The binder covers a patch of a NUDIX hydrolase where several strands meet a short helix and the loop that follows it. This surface mixes charged side chains, mostly acidic, with aromatic ones. The binder is a nanobody, with both chains numbered sequentially as shown. All structures and binding effects here are computed, and none is measured in a laboratory.

Target: MDDYALVVNVDAAVVRGDEYLVIERSSEEDHAPGTLAFPGGKVEADVGADAVEETARREVREETGVEVGVVEYVTSGTFVADEGTDCLNVVARCEYESGEPEVREPEEIADAFWIGYEELLAHSDVPEYVAAYAEGVEESR

Starting nanobody: EVQLVESGGGVVQPGGSLRLSCVASRINFVLARIAWYRQTPGNQRDWLATISSGGSTNYADSVKGRFTVSRDNAKNTVYLQMNSLRPEDTALYYCRDVKRDYWGQGTLVTVSS

Each candidate is made from the template, the best design so far, and compared with it. Mutations are always in the binder.

## Candidate 1: Arg33Ser + Asn58Tyr

Arg33 in CDR1 forms a salt bridge with target Glu24 and rests against target Phe113. Asn58 in CDR2 contacts target His123 and hydrogen-bonds to the backbone of target Ser124. Predicted binding is greatly reduced, and the template stays. The complex cannot be modelled reliably, and neither mutation can be blamed alone.

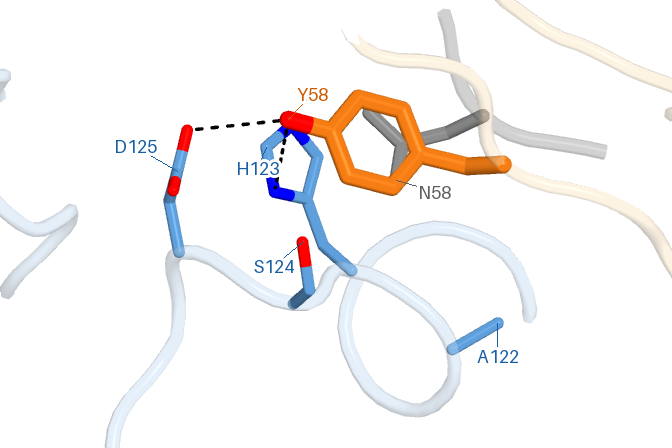
Asn58Tyr, with the old side chain in gray, the new one in orange, and target Ala122, His123, Ser124 and Asp125 in blue. Each close-up shows one of several predicted models, with close polar atoms joined by dashes; the text goes by what most predictions agree on, which may be fewer bonds.

## Candidate 2: Val98Tyr

Val98 in CDR3 lies against target Phe113. The mutation is predicted to boost binding strongly, and this candidate becomes the template. Tyr98 keeps that contact and also reaches target Glu119, pressing against it and forming a hydrogen bond. The added reach probably outweighs the loss of a salt bridge between binder Lys99 and target Asp111.

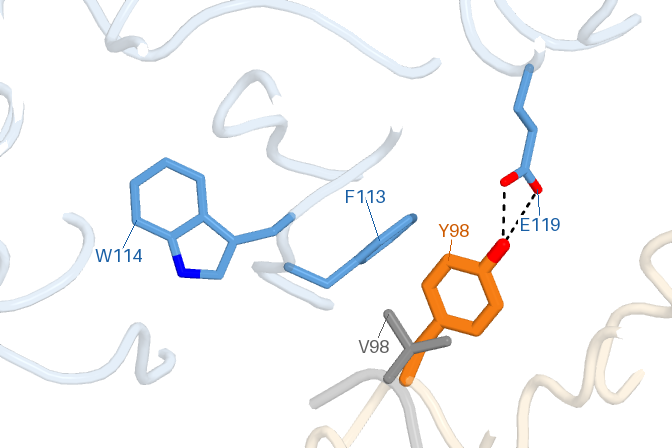
Val98Tyr with target Phe113, Trp114 and Glu119.

## Candidate 3: Tyr98Leu

Tyr98 spans target Phe113 and Glu119. The leucine variant is a much poorer predicted binder and is set aside. Leu98 retains the Phe113 contact and forms a backbone-to-backbone hydrogen bond with target Trp114, while binder Lys99 regains its salt bridge. These gains apparently cannot replace the hold on Glu119.

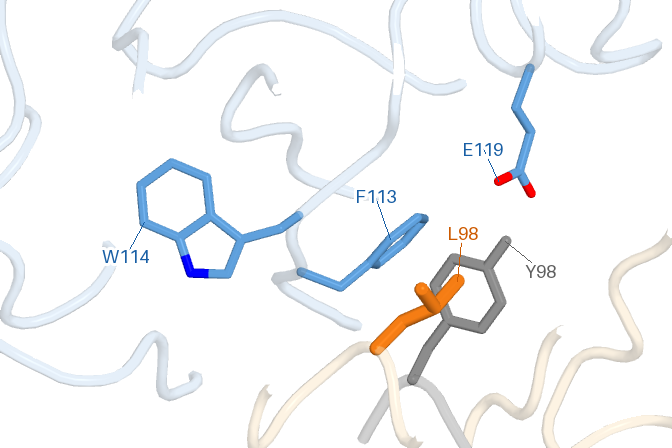
Tyr98Leu with target Phe113, Trp114 and Glu119.

## Candidate 4: Asp101Leu

Asp101 in CDR3 forms a salt bridge with target Arg16. The mutation is expected to reduce affinity sharply and is dropped. No dependable binding geometry emerges. Leucine cannot pair with a positive charge, and the loss may matter more because binder Arg96, also positive, sits close to Arg16.

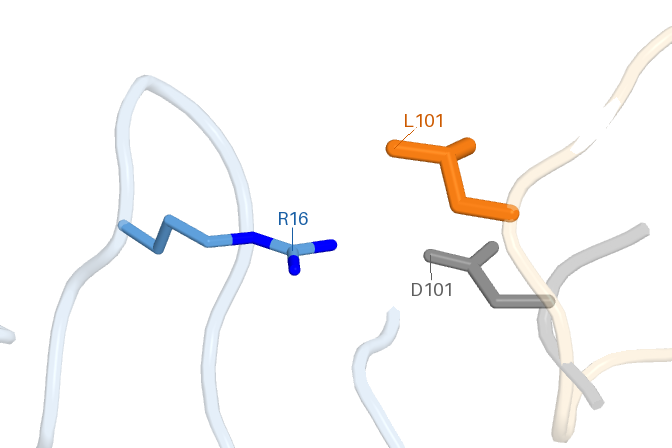
Asp101Leu laid onto the template's pose, with target Arg16.

## Candidate 5: Asn58His

In this template, Asn58 touches target His123 and hydrogen-bonds to both the backbone and side chain of target Ser124. Predicted binding is reduced, so asparagine stays. His58 lies against both residues but loses the hydrogen bonding. A compact amide may fit the polar groups of this loop better than a ring does.

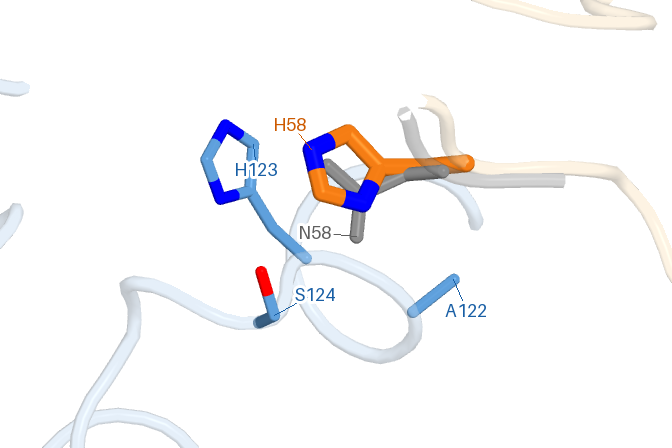
Asn58His with target Ala122, His123 and Ser124.

## Candidate 6: Ser52Asn

Ser52 in CDR2 has no consistent contact with the target. The mutation is predicted to be helpful and joins the template. Asn52 just grazes target His123. Elsewhere, binder Lys99 recovers its salt bridge with target Asp111, and binder Asn58 loses its hydrogen bond to the backbone of target Ser124. The benefit may be indirect, since such a faint new contact hardly explains it.

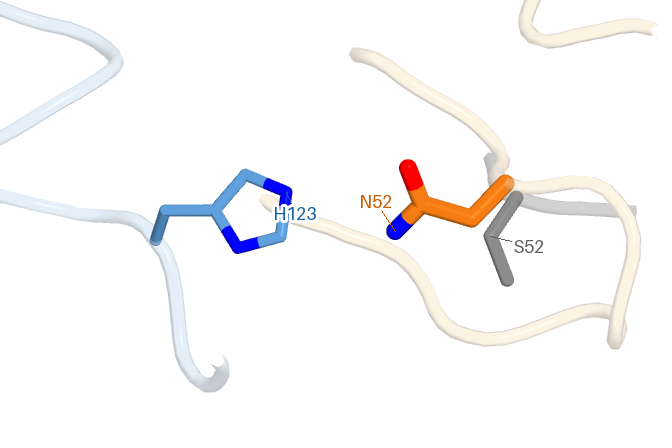
Ser52Asn with target His123.

## Candidate 7: Arg33Gly

Arg33 now forms salt bridges with target Glu24 and Asp111 while leaning on Phe113. Glycine is predicted to diminish binding severely, and the template is unchanged. The nanobody has no trustworthy placement on the target. With Arg33 changed alone, the likely cause is the loss of a side chain that supplies both a positive tip and a long stem for packing.

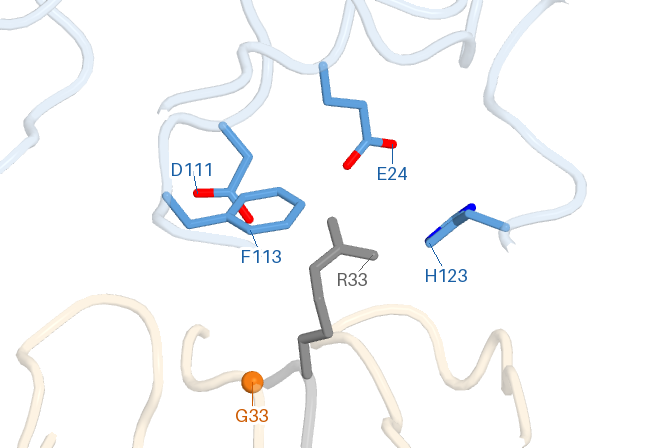
Arg33Gly with target Glu24, Asp111, Phe113 and His123.

## Candidate 8: Thr50Lys + Arg96Tyr

Thr50 in CDR2 hydrogen-bonds to target Glu119. Arg96 in CDR3 forms a salt bridge with target Glu19, near the like charge of target Arg16. The pair is predicted to be very harmful and is discarded. The modelled complex is too uncertain to assign contacts. Lysine may crowd Glu119, and tyrosine removes a charge partner for Glu19, but this candidate cannot separate those effects.

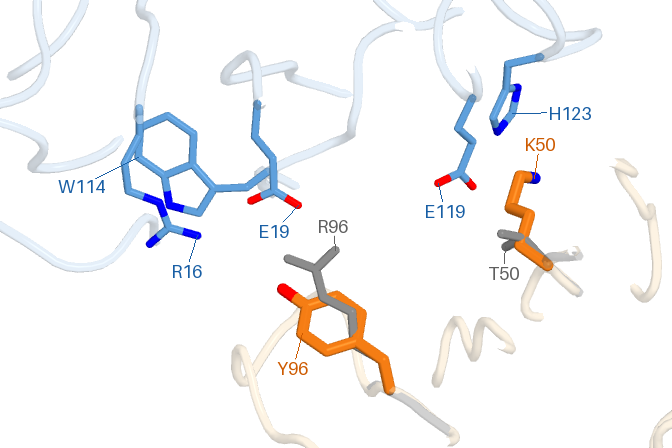
Thr50Lys + Arg96Tyr laid onto the template's pose, with target Arg16, Glu19, Trp114, Glu119 and His123.

## Candidate 9: Tyr98Val

This mutation restores the starting residue where Tyr98 contacts target Phe113 and Glu119. Expected affinity falls steeply, so tyrosine remains. Val98 only brushes target Phe113 and Trp114, although binder Asn58 regains its bond to the backbone of target Ser124. Valine appears too short to span this site.

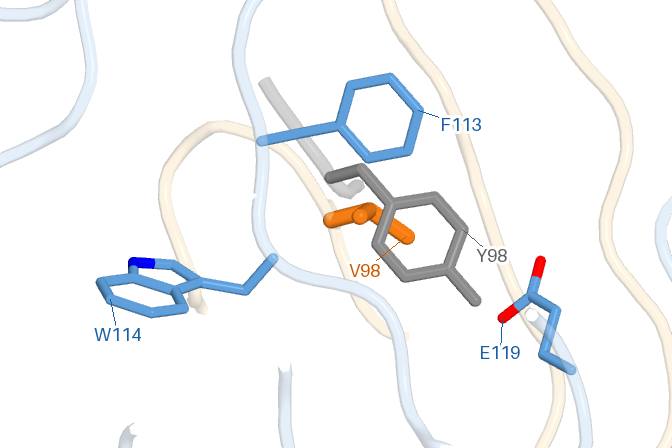
Tyr98Val with target Phe113, Trp114 and Glu119.

## Candidate 10: Arg96Tyr

Arg96, paired with target Glu19 and close to target Arg16, now changes alone. The result is a far poorer predicted binder and is not kept. Tyr96 finds no lasting partner, while binder Asn58 again bonds to the backbone of target Ser124. Attraction to Glu19 seems to outweigh any repulsion from Arg16. This mutation could account for candidate 8, leaving the effect of Thr50Lys unknown.

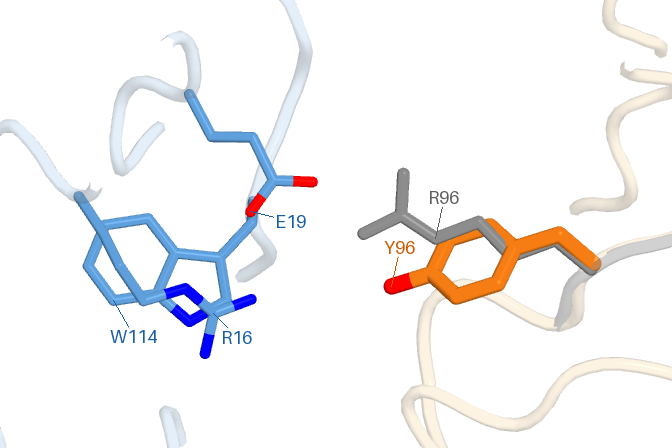
Arg96Tyr with target Arg16, Glu19 and Trp114.

## Candidate 11: Tyr98Phe

Tyr98 sits against target Phe113 and hydrogen-bonds to target Glu119, and phenylalanine is the same ring without the hydroxyl. Predicted binding is greatly reduced, and the template holds. The new complex is not reliably defined, but the comparison suggests that the ring alone is insufficient and that the bond to Glu119 matters.

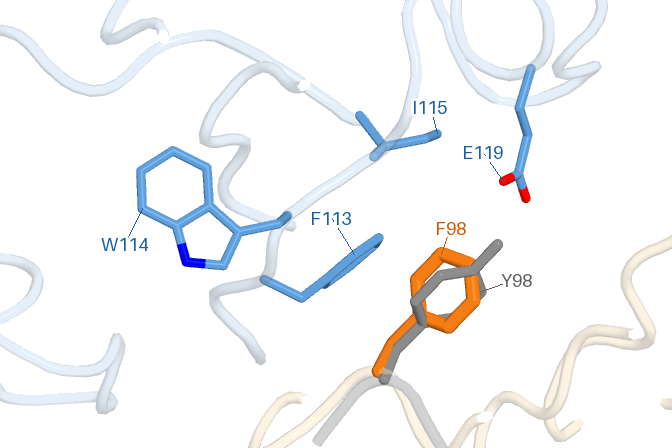
Tyr98Phe with target Phe113, Trp114, Ile115 and Glu119.

## Candidate 12: Leu31Lys + Asn52Lys

Leu31 in CDR1 has no regular target partner, and Asn52 lightly touches target His123. Together the mutations are expected to reduce affinity, and neither is kept. Lys31 remains unengaged, while Lys52 forms salt bridges with target Glu24 and Asp125. Binder Asn58 regains its bond to the target backbone, but binder Lys99 loses its bridge to target Asp111. Lys52 might compete with binder Arg33 for Glu24, though the contacts do not settle the cause.

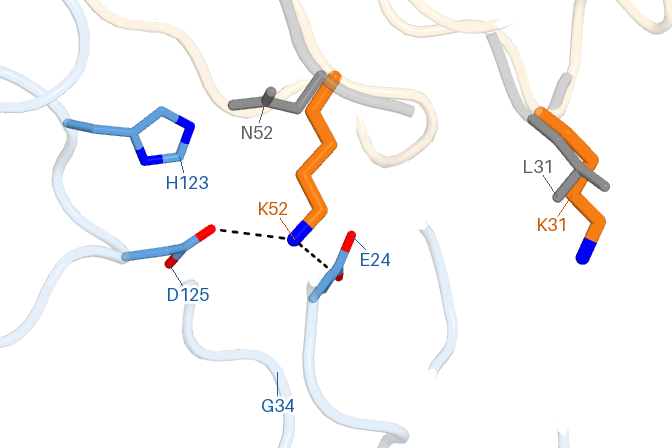
Leu31Lys + Asn52Lys with target Glu24, Gly34, His123 and Asp125.

## Candidate 13: Ser56Asp + Tyr98Gln

Ser56 in CDR2 skims target Asp125, and Tyr98 engages target Phe113 and Glu119. This combination is predicted to diminish binding greatly and is rejected. Gln98 keeps the Phe113 contact and the hydrogen bond to Glu119, but no longer packs against that glutamate. Asp56 puts a negative charge beside Asp125, and binder Asp101 now lies near target Glu19. Repulsion, loss of the ring or both could be responsible.

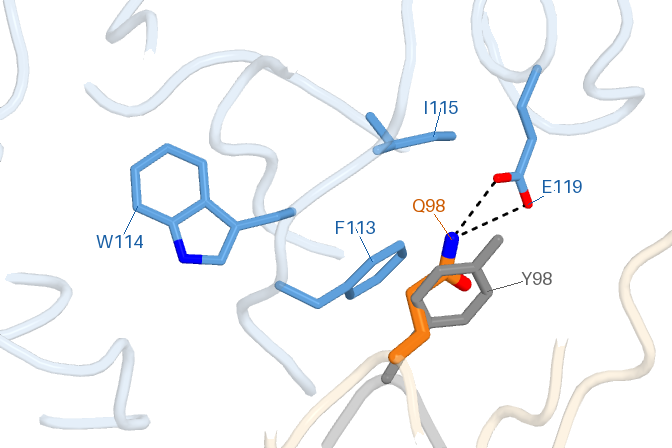
Tyr98Gln with target Phe113, Trp114, Ile115 and Glu119.

## Candidate 14: Asn58Ser + Tyr98Ser

Asn58 here contacts target His123 and hydrogen-bonds to the backbone of target Ala122, while Tyr98 spans target Phe113 and Glu119. Predicted binding is much weaker, and the template stands. Ser58 bonds to the backbone of target Ser124 instead, and Ser98 makes only glancing contact with target Phe113 and Trp114. Losing Glu119 fits the earlier results at position 98, but either mutation may contribute.

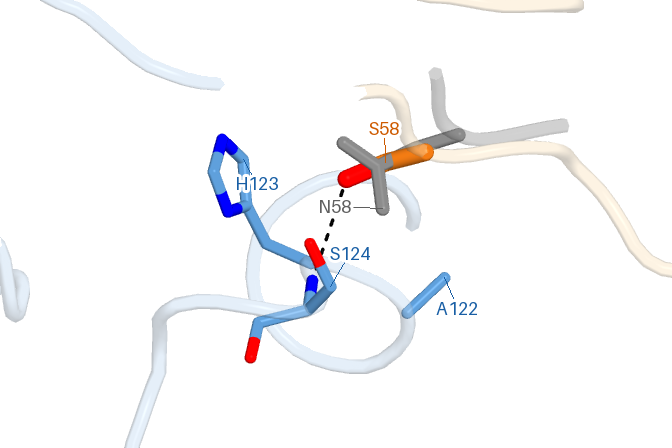
Asn58Ser with target Ala122, His123 and Ser124.

## Candidate 15: Ser53Pro + Lys99Arg

Ser53 in CDR2 makes no persistent target contact, and Lys99 in CDR3 forms a salt bridge with target Asp111. The pair is expected to enhance affinity, and both mutations enter the template. Arg99 keeps the bridge, and Pro53 has no steady partner. Binder Asn52 gains a hydrogen bond to target His123, while binder Asp101 comes near the like charge of target Glu100. Proline may stiffen CDR2, or arginine may pair better with Asp111, but neither is tested alone.

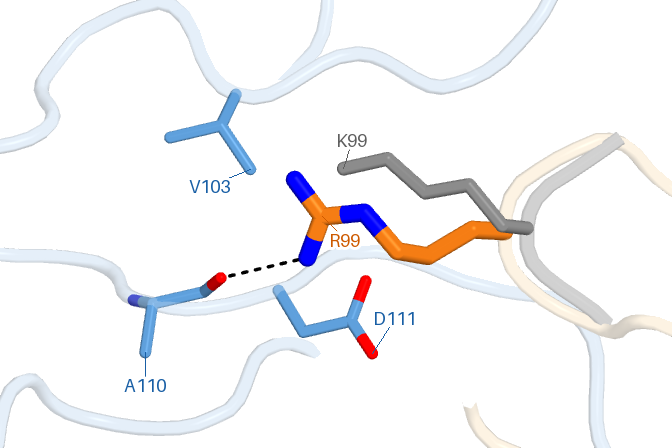
Lys99Arg with target Val103, Ala110 and Asp111.

## The final design and the target's preferences

Candidate 15 is the best design overall. It carries Ser52Asn + Ser53Pro + Val98Tyr + Lys99Arg and is a far better predicted binder than the starting nanobody, with a confidently modelled interface.

Final nanobody: EVQLVESGGGVVQPGGSLRLSCVASRINFVLARIAWYRQTPGNQRDWLATINPGGSTNYADSVKGRFTVSRDNAKNTVYLQMNSLRPEDTALYYCRDYRRDYWGQGTLVTVSS

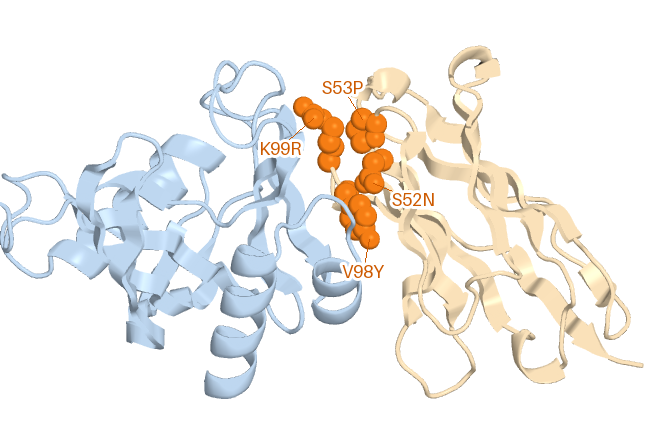
The final complex, with the target in pale blue, the binder in pale orange and side chains that differ from the start as orange spheres.

The predictions favor tyrosine at binder position 98, where it combines packing against target Phe113 and Glu119 with a hydrogen bond to the latter. They also favor matched charges: binder Arg33 with target Glu24 and Asp111, binder Arg96 with target Glu19, binder Asp101 with target Arg16, and a positive residue at binder position 99 with target Asp111.

Along the target loop around His123, compact amides are preferred at binder positions 52 and 58. Proline at position 53 is supported only in combination with Arg99. On the target helix, the binder's framework Trp47 covers Glu118, Glu119 and Ala122, and both it and binder Thr50 hydrogen-bond to Glu119, although no candidate isolates either residue.

The predictions argue against removing the charges at binder positions 33, 96 and 101, or replacing Tyr98 with a purely hydrophobic residue. More tentatively, they discourage an acidic residue beside target Asp125 and paired lysines at binder positions 31 and 52. Even on this acidic surface, new salt bridges do not ensure better predicted binding.